The starting design was an antibody Fv modelled against a largely helical site on an ANTAR domain-containing protein from Streptomyces. All structures and binding outcomes here were computed, not measured.

Target: MSVSTCPAVGTPDSSPLPLSRIAAAPLPELLASVNGKVVDGPDLPGVGGGMIERAGRVVFAMRPQQPAEERDLLVRQLLAHREGYSRDEVQAAFAAL

Starting design: VH: QVQLQESGPGLVKPSETLSLTCTVSGFLVSKAALHWVRQAPGKGLEWLGVITQGGETVYNTPFTSRLTISVDTSKNQFSLKLSSVTAADTAVYYCARNIFSYLAHWGQGTLVTVSS VL: EIVLTQSPDFQSVTPKEKVTITCRASQSIENQLHWYQQKPDQSPKLLIKHATTLDSGIPSRFSGSGSGTDFTLTINSLEAEDAATYYCQQAYNWPFTFGQGTKLEIK

The two are predicted to dock like this:
């Protein structure tokens, strides 16, 4: 129990998501846990997508007409980097996929 | 190269605990999310639950009080225990590994019959 | 829980004909629907992922379409080896759920 008696006010809802959950859970559930959404962004050569946080929401702006599997993987990778995992940790977690 | 293989007793008595093991090769259980799915004879597929590489479990609602999925990283295995079984639990049990959100690799399945 | 309803439950089909199987979700699941093929006495095999993308090695006579609540699996020219039961599976949220299955037989 050690519990500190009062949860932090203004905490954005969570301890960091475990990397295993980022790799395995349904993408819509992961997006809900961070108040996130995926939108079509600009179609820039060599750019699959990016992430912006605005007004308490996380927006993943992805290349239009991107294949669903590619988009799924990239959104999970962006989310993992947002949670503070290193590039090596993320590569290791997703390499088996 | 990825292989999953279910094993365990083929016959279990009512009210006892069904216990199965999935032995895995071609990947480490510590690096993957692993699922159990079952299929009663002549019936469809029923998702039972998942364990993530971090040990978090999610169980299908009817099974939350009876199902335990666990992993043994030293043996590269994961397992299922289903307590208080009845004839309705007679099924072929599959272990499976997802890639993204689809179940990409399946074991061959093992039939478990619940009978006196 | 998200319920998936397939139609038809059973279909007997002449080789070379076009076959259409539908899967309807009880709420929008976006493109989070996958199709599996299960031949007698075999494990399920992934066929189509994310509603429309064929898995590697799947013959091009198979295709998938739809999003939201209504999804379709099409076999353009049925081969004898396509006799199997087909399942849709949603991955929009846990628990994952499957449709009840559609069994195809060859006339």
């Amino acid at each position: 129990m050690s519990v500190s008696t009062c949860p932090a006010v203004g905490t954005p809802d969570s301890s960091p998501l475990p990397l295993s959950r980022i790799a395995a859970a349904p993408l819509p559930e992961l997006l809900a846990s961070v108040n996130g959404k995926v939108v079509d962004g600009p179609d820039l050569p060599g750019v699959g997508g990016g992430m912006i946080e605005r007004a308490g929401r996380v927006v993943f702006a992805m290349r239009p007409q991107q294949p669903a599997e590619e988009r799924d993987l990239l959104v999970r990778q962006l989310l993992a980097h947002r949670e503070g995992y290193s590039r090596d940790e993320v590569q290791a977690a997703f390499a088996a996929l | 190269q990825v292989q999953l293989q279910e094993s365990g007793p083929g016959l279990v008595k009512p009210s006892e605990t069904l216990s199965l093991t999935c032995t895995v090769s071609g990947f480490l259980v510590s690096k993957a999310a692993l699922h159990w799915v079952r299929q009663a004879p002549g019936k469809g597929l029923e998702w039972l639950g998942v364990i993530t590489q971090g040990g978090e479990t999610v169980y299908n609602t009817p099974f939350t009080s009876r199902l335990t999925i666990s992993v043994d990283t030293s043996k590269n295995q994961f397992s299922l225990k289903l307590s208080s079984v009845t004839a309705a639990d007679t099924a072929v049990y599959y272990c499976a590994r997802n890639i993204f959100s689809y179940l990409a690799h399946w074991g061959q399945g093992t039939l478990v019959t619940v009978s006196s | 829980e998200i319920v998936l309803t397939q139609s038809p439950d059973f279909q007997s089909v002449t080789p070379k004909e076009k076959v259409t199987i539908t899967c309807r979700a009880s709420q929008s699941i976006e493109n989070q629907l996958h199709w599996y093929q299960q031949k007698p006495d075999q494990s399920p095999k992934l066929l189509i992922k994310h509603a429309t993308t064929l898995d590697s090695g799947i013959p091009s006579r198979f295709s998938g379409s739809g999003s939201g609540t209504d999804f379709t699996l099409t076999i353009n020219s049925l081969e004898a080896e396509d006799a199997a039961t087909y399942y849709c599976q949603q991955a929009y949220n846990w628990p994952f759920t499957f449709g009840q299955g559609t069994k195809l037989e060859i006339k």

Binder residues carry the prefix H: (heavy) or L: (light), target residues carry none, and numbering is sequential along each chain. CDR-H2 lay against Ser20, Arg21 and Ala24. CDR-H3 covered the helical residues Glu69, Asp72 and Leu73 and reached Ala96 and Leu97 at the target's C-terminus. CDR-L1 and CDR-L3 rested on the stretch from Ala25 to Glu29, while L:His50 met Ala68 and the framework residue L:Lys49 formed a salt bridge with Glu69.

## Step 1: H:E56D

H:E56D was predicted to bind more loosely than the starting design. In CDR-H2, H:Glu56 had packed against Arg21 and formed a salt bridge with it. Aspartate keeps the charge but is one methylene shorter and may have reached less well, although the variant could not be placed reliably.

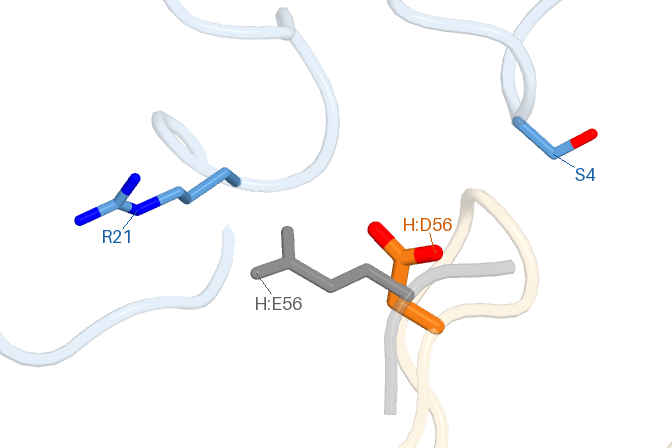
H:E56D is shown with Ser4 and Arg21, the old side chain in gray, the new in orange and target residues in blue. Here and below, any dashes link polar atoms that lie close in one sampled model; only those that persist from model to model count as bonds in the text.

## Step 2: H:Q53L and L:N93S

With H:Q53L and L:N93S, predicted binding moved downward. H:Gln53 in CDR-H2 had rested on Ser20, and L:Asn93 in CDR-L3 on Glu29. No dependable pose emerged, so contacts could not explain the decline.

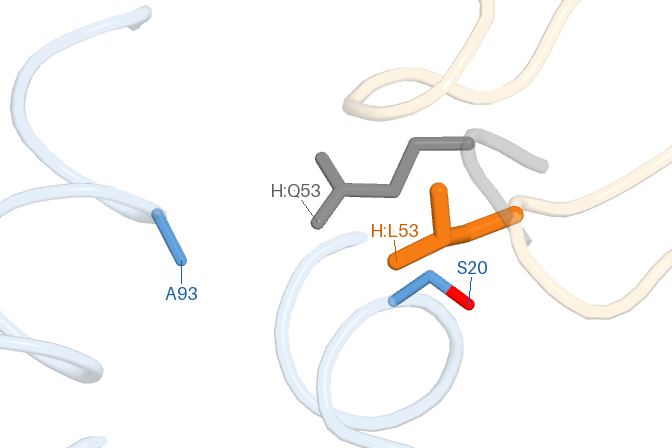
H:Q53L is shown with Ser20 and Ala93.

## Step 3: H:R97G and L:F96R

Versus the starting design, the H:R97G and L:F96R variant was predicted to be the weaker binder. H:Arg97 in CDR-H3 had hydrogen-bonded to the Ala96 backbone, and L:Phe96 in CDR-L3 had lain against Pro26. The new pose was uncertain. Removing the hydrogen-bonding side chain or putting a charge beside proline's nonpolar ring could each have been costly.

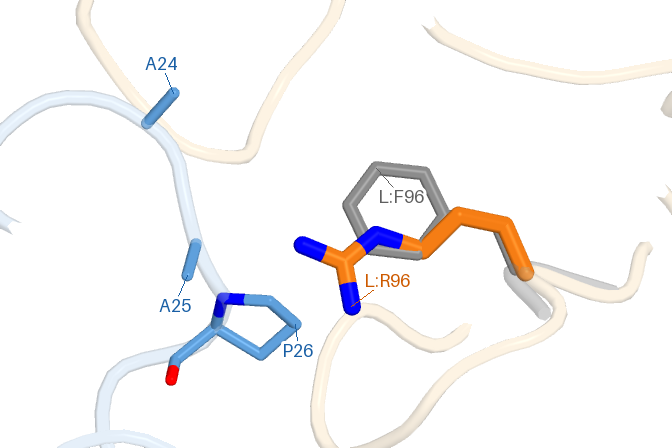
L:F96R, overlaid on the earlier design's pose, is shown with Ala24, Ala25 and Pro26.

## Step 4: H:T52D and H:I99M

H:T52D with H:I99M was predicted to bind far more tightly than the starting design, and both mutations were carried forward. In CDR-H2, H:Thr52 had contacted Ser20 and Ala24, whereas aspartate kept only Ser20. In CDR-H3, methionine lay against Leu97 as isoleucine had. The H:Gly54 backbone hydrogen bond to Ser20 and the H:Glu56 salt bridge were lost, so the contacts did not explain the gain.

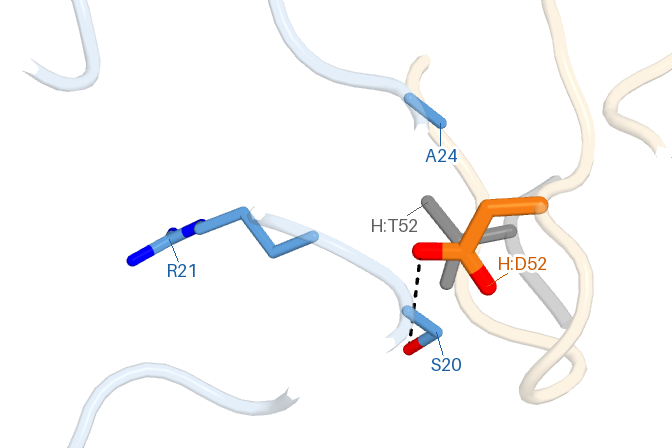
H:T52D is shown with Ser20, Arg21 and Ala24.

## Step 5: H:R97Y

H:R97Y sent predicted binding sharply downward from the best design so far. Arginine's hydrogen bond to the Ala96 backbone gave way to a tyrosine that only grazed Leu97. H:Phe100 exchanged Glu69 and Asp72 for Arg76, and H:Asp52 left Ser20. A rigid ring apparently could not replace a long, flexible hydrogen-bond donor.

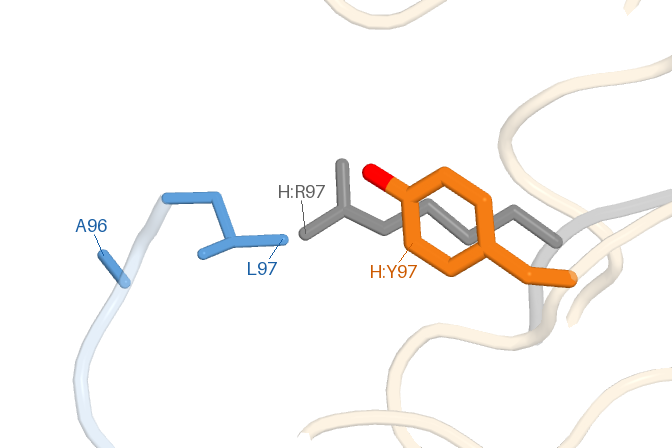
H:R97Y is shown with the target's Ala96 and Leu97.

## Step 6: H:A33L and H:R97V

Versus the best design so far, the H:A33L and H:R97V variant was computed to be the weaker binder. In CDR-H1, alanine had scarcely reached Ala24, whereas leucine contacted Ser20, Arg21, Ala24 and Ala25. Valine lost the bond to Ala96 and found no lasting partner. The pose shifted, pairing H:Asp52 with Arg21 and taking H:Phe100 off Glu69 and Asp72. The new contacts seemingly did not repay the losses.

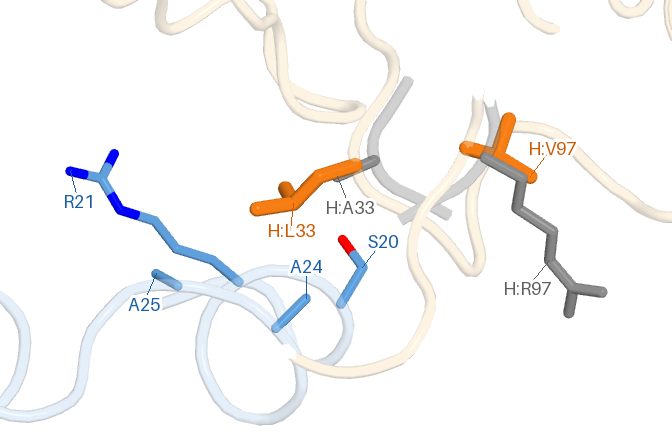
H:A33L and H:R97V are shown with Ser20, Arg21, Ala24 and Ala25, the old binder overlaid on the new pose.

## Step 7: H:Q53S and L:K49H

H:Q53S with L:K49H was predicted to bind far more loosely than the best design so far. Serine hydrogen-bonded to Ser20, which glutamine had only brushed. Histidine touched Glu69 but lacked lysine's salt bridge, as expected of a shorter, mostly neutral side chain. The pose shifted, and H:Phe100 again left Glu69 and Asp72. A poorer hold on that helix may have outweighed the new bonds.

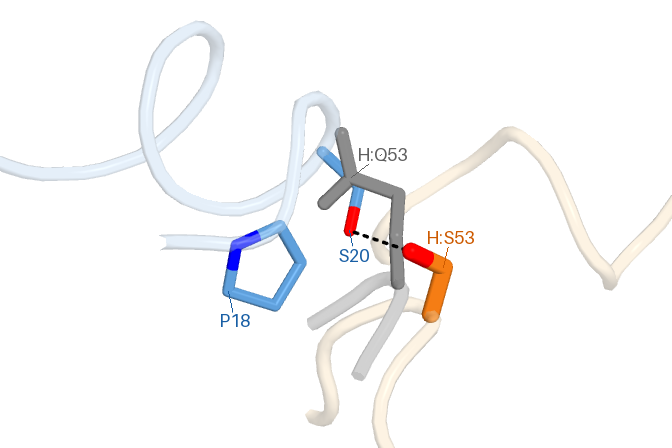
H:Q53S is shown with Pro18 and Ser20, the old binder overlaid on the new pose.

## Step 8: H:Y102R and L:Y92P

With H:Y102R and L:Y92P, predicted binding fell steeply. H:Tyr102 in CDR-H3 had packed against and hydrogen-bonded to Glu69, and L:Tyr92 in CDR-L3 had covered Pro28. No reliable pose was obtained. Both aromatic rings were gone, and proline may also have distorted its loop.

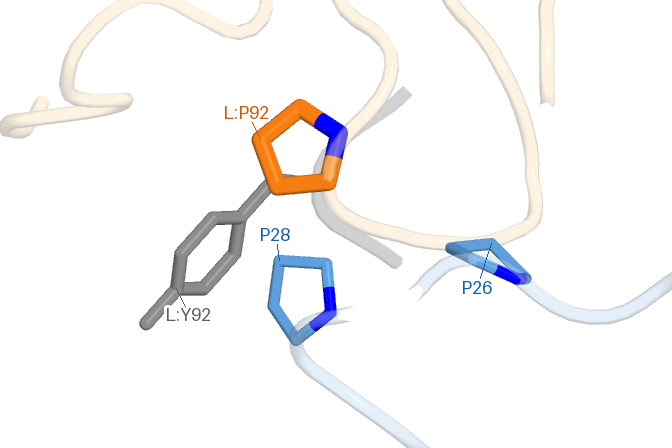
L:Y92P is shown with Pro26 and Pro28.

## Step 9: H:R97Y and L:N93F

Versus the best design so far, the H:R97Y and L:N93F variant was predicted to be much the weaker binder. The replaced residues had engaged Ala96 and Glu29, respectively, and the new ones could not be positioned with confidence. H:R97Y had been very costly alone, so the effect of phenylalanine remained unknown.

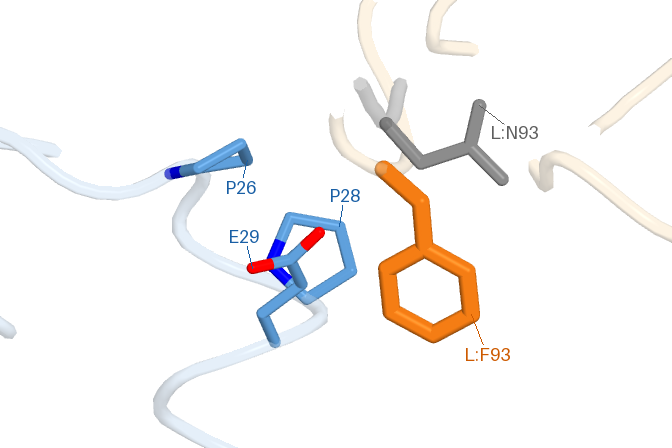
L:N93F is shown with Pro26, Pro28 and Glu29.

## Step 10: L:Q32Y and L:N93S

L:Q32Y with L:N93S was predicted to bind more tightly than the best design so far, and both were kept. In CDR-L1, glutamine had contacted Pro28, whereas tyrosine covered Leu27 as well. Serine preserved asparagine's contact with Glu29. An aromatic ring plausibly suited the nonpolar Leu27–Pro28 patch, although neither mutation was tested alone.

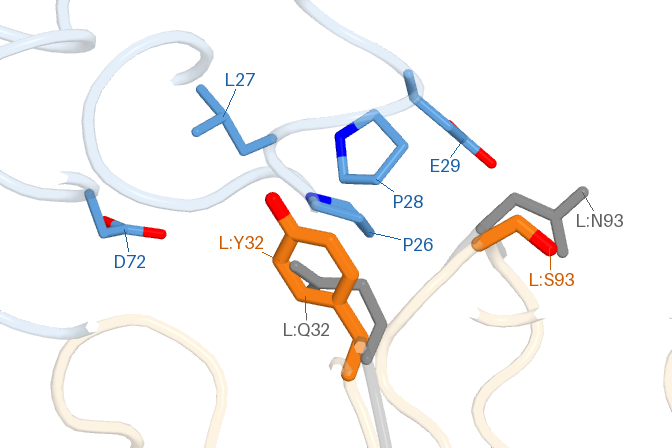
L:Q32Y and L:N93S are shown with Pro26, Leu27, Pro28, Glu29 and Asp72.

## Step 11: H:N98Q

H:N98Q moved predicted binding upward and was carried forward. In CDR-H3, asparagine had only skimmed Ala24, whereas glutamine hydrogen-bonded to its backbone, probably because the extra methylene brought the amide within reach. The H:Glu56 salt bridge with Arg21 returned, although H:Phe100 lost Asp72 and Leu73, and L:Phe96 lost Pro26.

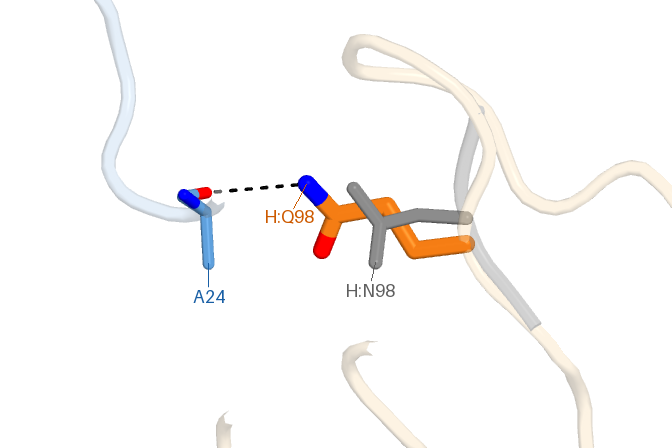
H:N98Q is shown with Ala24.

## Step 12: H:G54Y and H:Y102R

Versus the best design so far, the H:G54Y and H:Y102R variant was modelled as a far weaker binder. In CDR-H2, tyrosine pressed against Ser20, which glycine had hardly met. Arginine replaced the hydrogen bond and packing of H:Tyr102 at Glu69 with a salt bridge, while H:Glu56 lost its bridge to Arg21. Either added bulk in CDR-H2 or loss of the CDR-H3 ring could have been responsible.

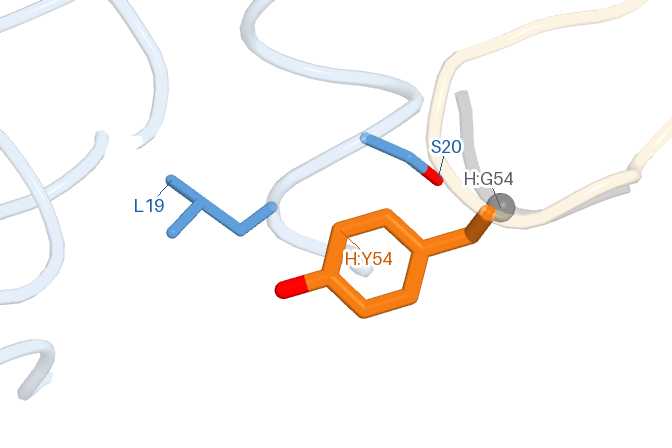
H:G54Y is shown with Leu19 and Ser20.

## Step 13: H:Q53L and H:Q98L

H:Q53L with H:Q98L was predicted to bind far more loosely than the best design so far. H:Leu53 made fuller contact with Ser20 than glutamine had. H:Leu98 lay against Ala24, but its side chain could not hydrogen-bond to the backbone, and L:Trp94 lost Ala25. The missing bond was a plausible cause, though it was not isolated.

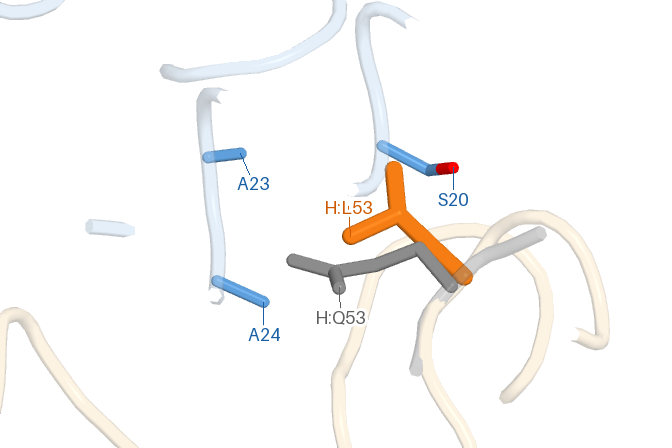
H:Q53L is shown with Ser20, Ala23 and Ala24.

## Step 14: H:G54S and L:S93G

With H:G54S and L:S93G, predicted binding declined. H:Ser54 turned a glancing contact with Ser20 into a hydrogen bond, but H:Asp52 came off that residue. L:Gly93 only brushed Pro26 and Glu29, where serine had rested against Glu29. Lost packing or a more flexible CDR-L3 may have outweighed the added bond.

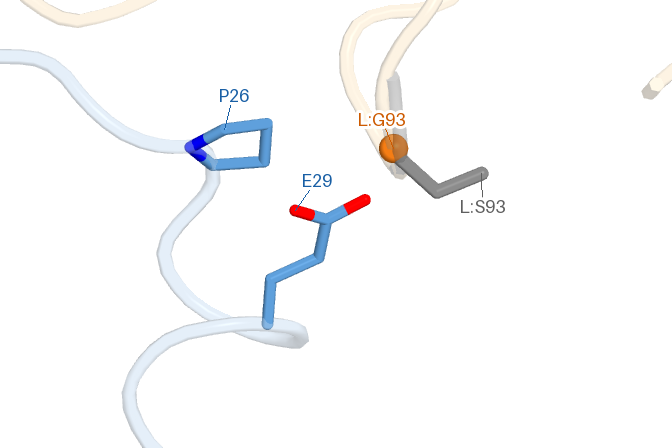
L:S93G is shown with Pro26 and Glu29.

## Step 15: H:Q53N and L:Y32V

Versus the best design so far, the H:Q53N and L:Y32V variant was predicted to be the weaker binder. Asparagine engaged Ser20 more fully than glutamine had, and H:Asp52 gained a hydrogen bond there. Valine made no steady contact, presumably being too short to cover Leu27 and Pro28 as tyrosine had.

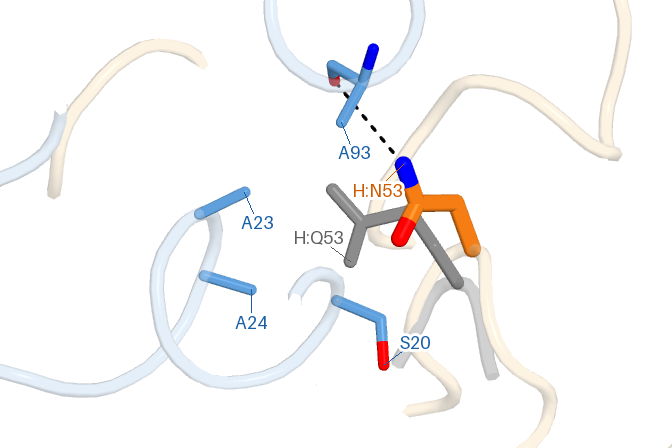
H:Q53N is shown with Ser20, Ala23, Ala24 and Ala93.

## Step 16: L:A91G

L:A91G was essentially indistinguishable in predicted binding from the best design so far and was not kept. Alanine and glycine at this CDR-L3 position both merely grazed Pro26, suggesting that the methyl group mattered little. Added contacts of H:Phe100 with Asp72 and L:His50 with Glu69 brought no evident benefit.

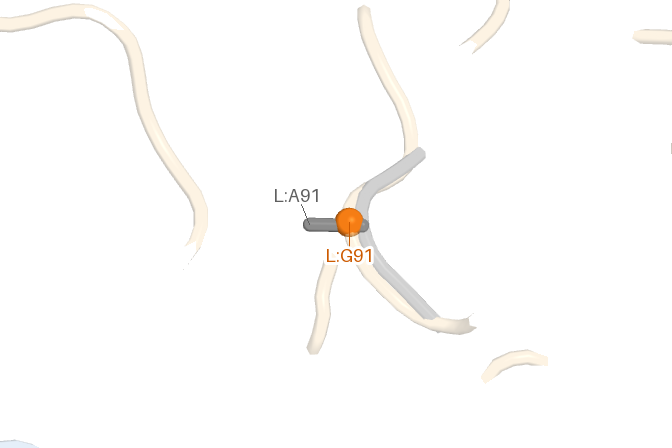
L:A91G is shown with no target residue near enough to be drawn.

## Final design and target preferences

The best design overall carried H:T52D, H:N98Q, H:I99M, L:Q32Y and L:N93S. It was predicted to bind far better than the start, with a confidently modelled interface.

Final design: VH: QVQLQESGPGLVKPSETLSLTCTVSGFLVSKAALHWVRQAPGKGLEWLGVIDQGGETVYNTPFTSRLTISVDTSKNQFSLKLSSVTAADTAVYYCARQMFSYLAHWGQGTLVTVSS VL: EIVLTQSPDFQSVTPKEKVTITCRASQSIENYLHWYQQKPDQSPKLLIKHATTLDSGIPSRFSGSGSGTDFTLTINSLEAEDAATYYCQQAYSWPFTFGQGTKLEIK

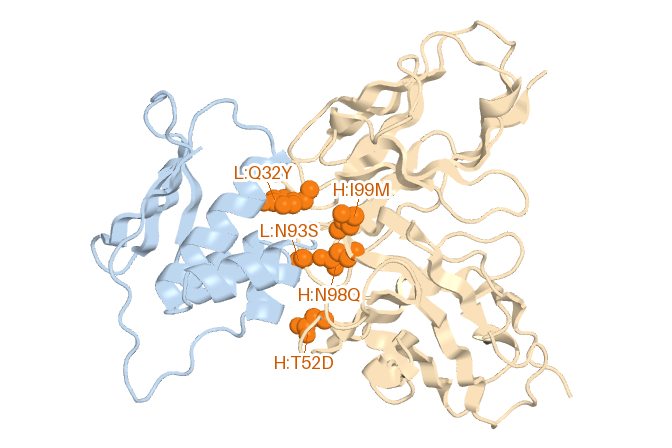
The final complex is shown with the target in pale blue, the binder in pale orange and the mutated side chains as orange spheres.

The predictions favored long hydrogen-bond donors reaching the target's backbone: H:Arg97 for Ala96 and H:Gln98 for Ala24. They also favored glutamate over aspartate at H:56, opposite Arg21. Single mutations supported all three preferences.

Paired mutations and modelled contacts suggested the rest. The nonpolar stretch from Ala25 to Pro28 suited the aromatic L:Tyr32, L:Tyr92 and L:Trp94, with a small polar L:Ser93 beside Glu29. Glu69 was held by the positive L:Lys49 and the rings of H:Tyr102 and H:Phe100. H:Asp52 and H:Met99 were strongly favored as a pair, for unclear reasons.

The predictions argued against replacing H:Arg97, removing the contacting tyrosines or the L:Lys49 charge, and enlarging H:Gly54, although only the first was tested alone. Extra contacts with Ser20 repeatedly failed to improve variants that gave up interactions elsewhere.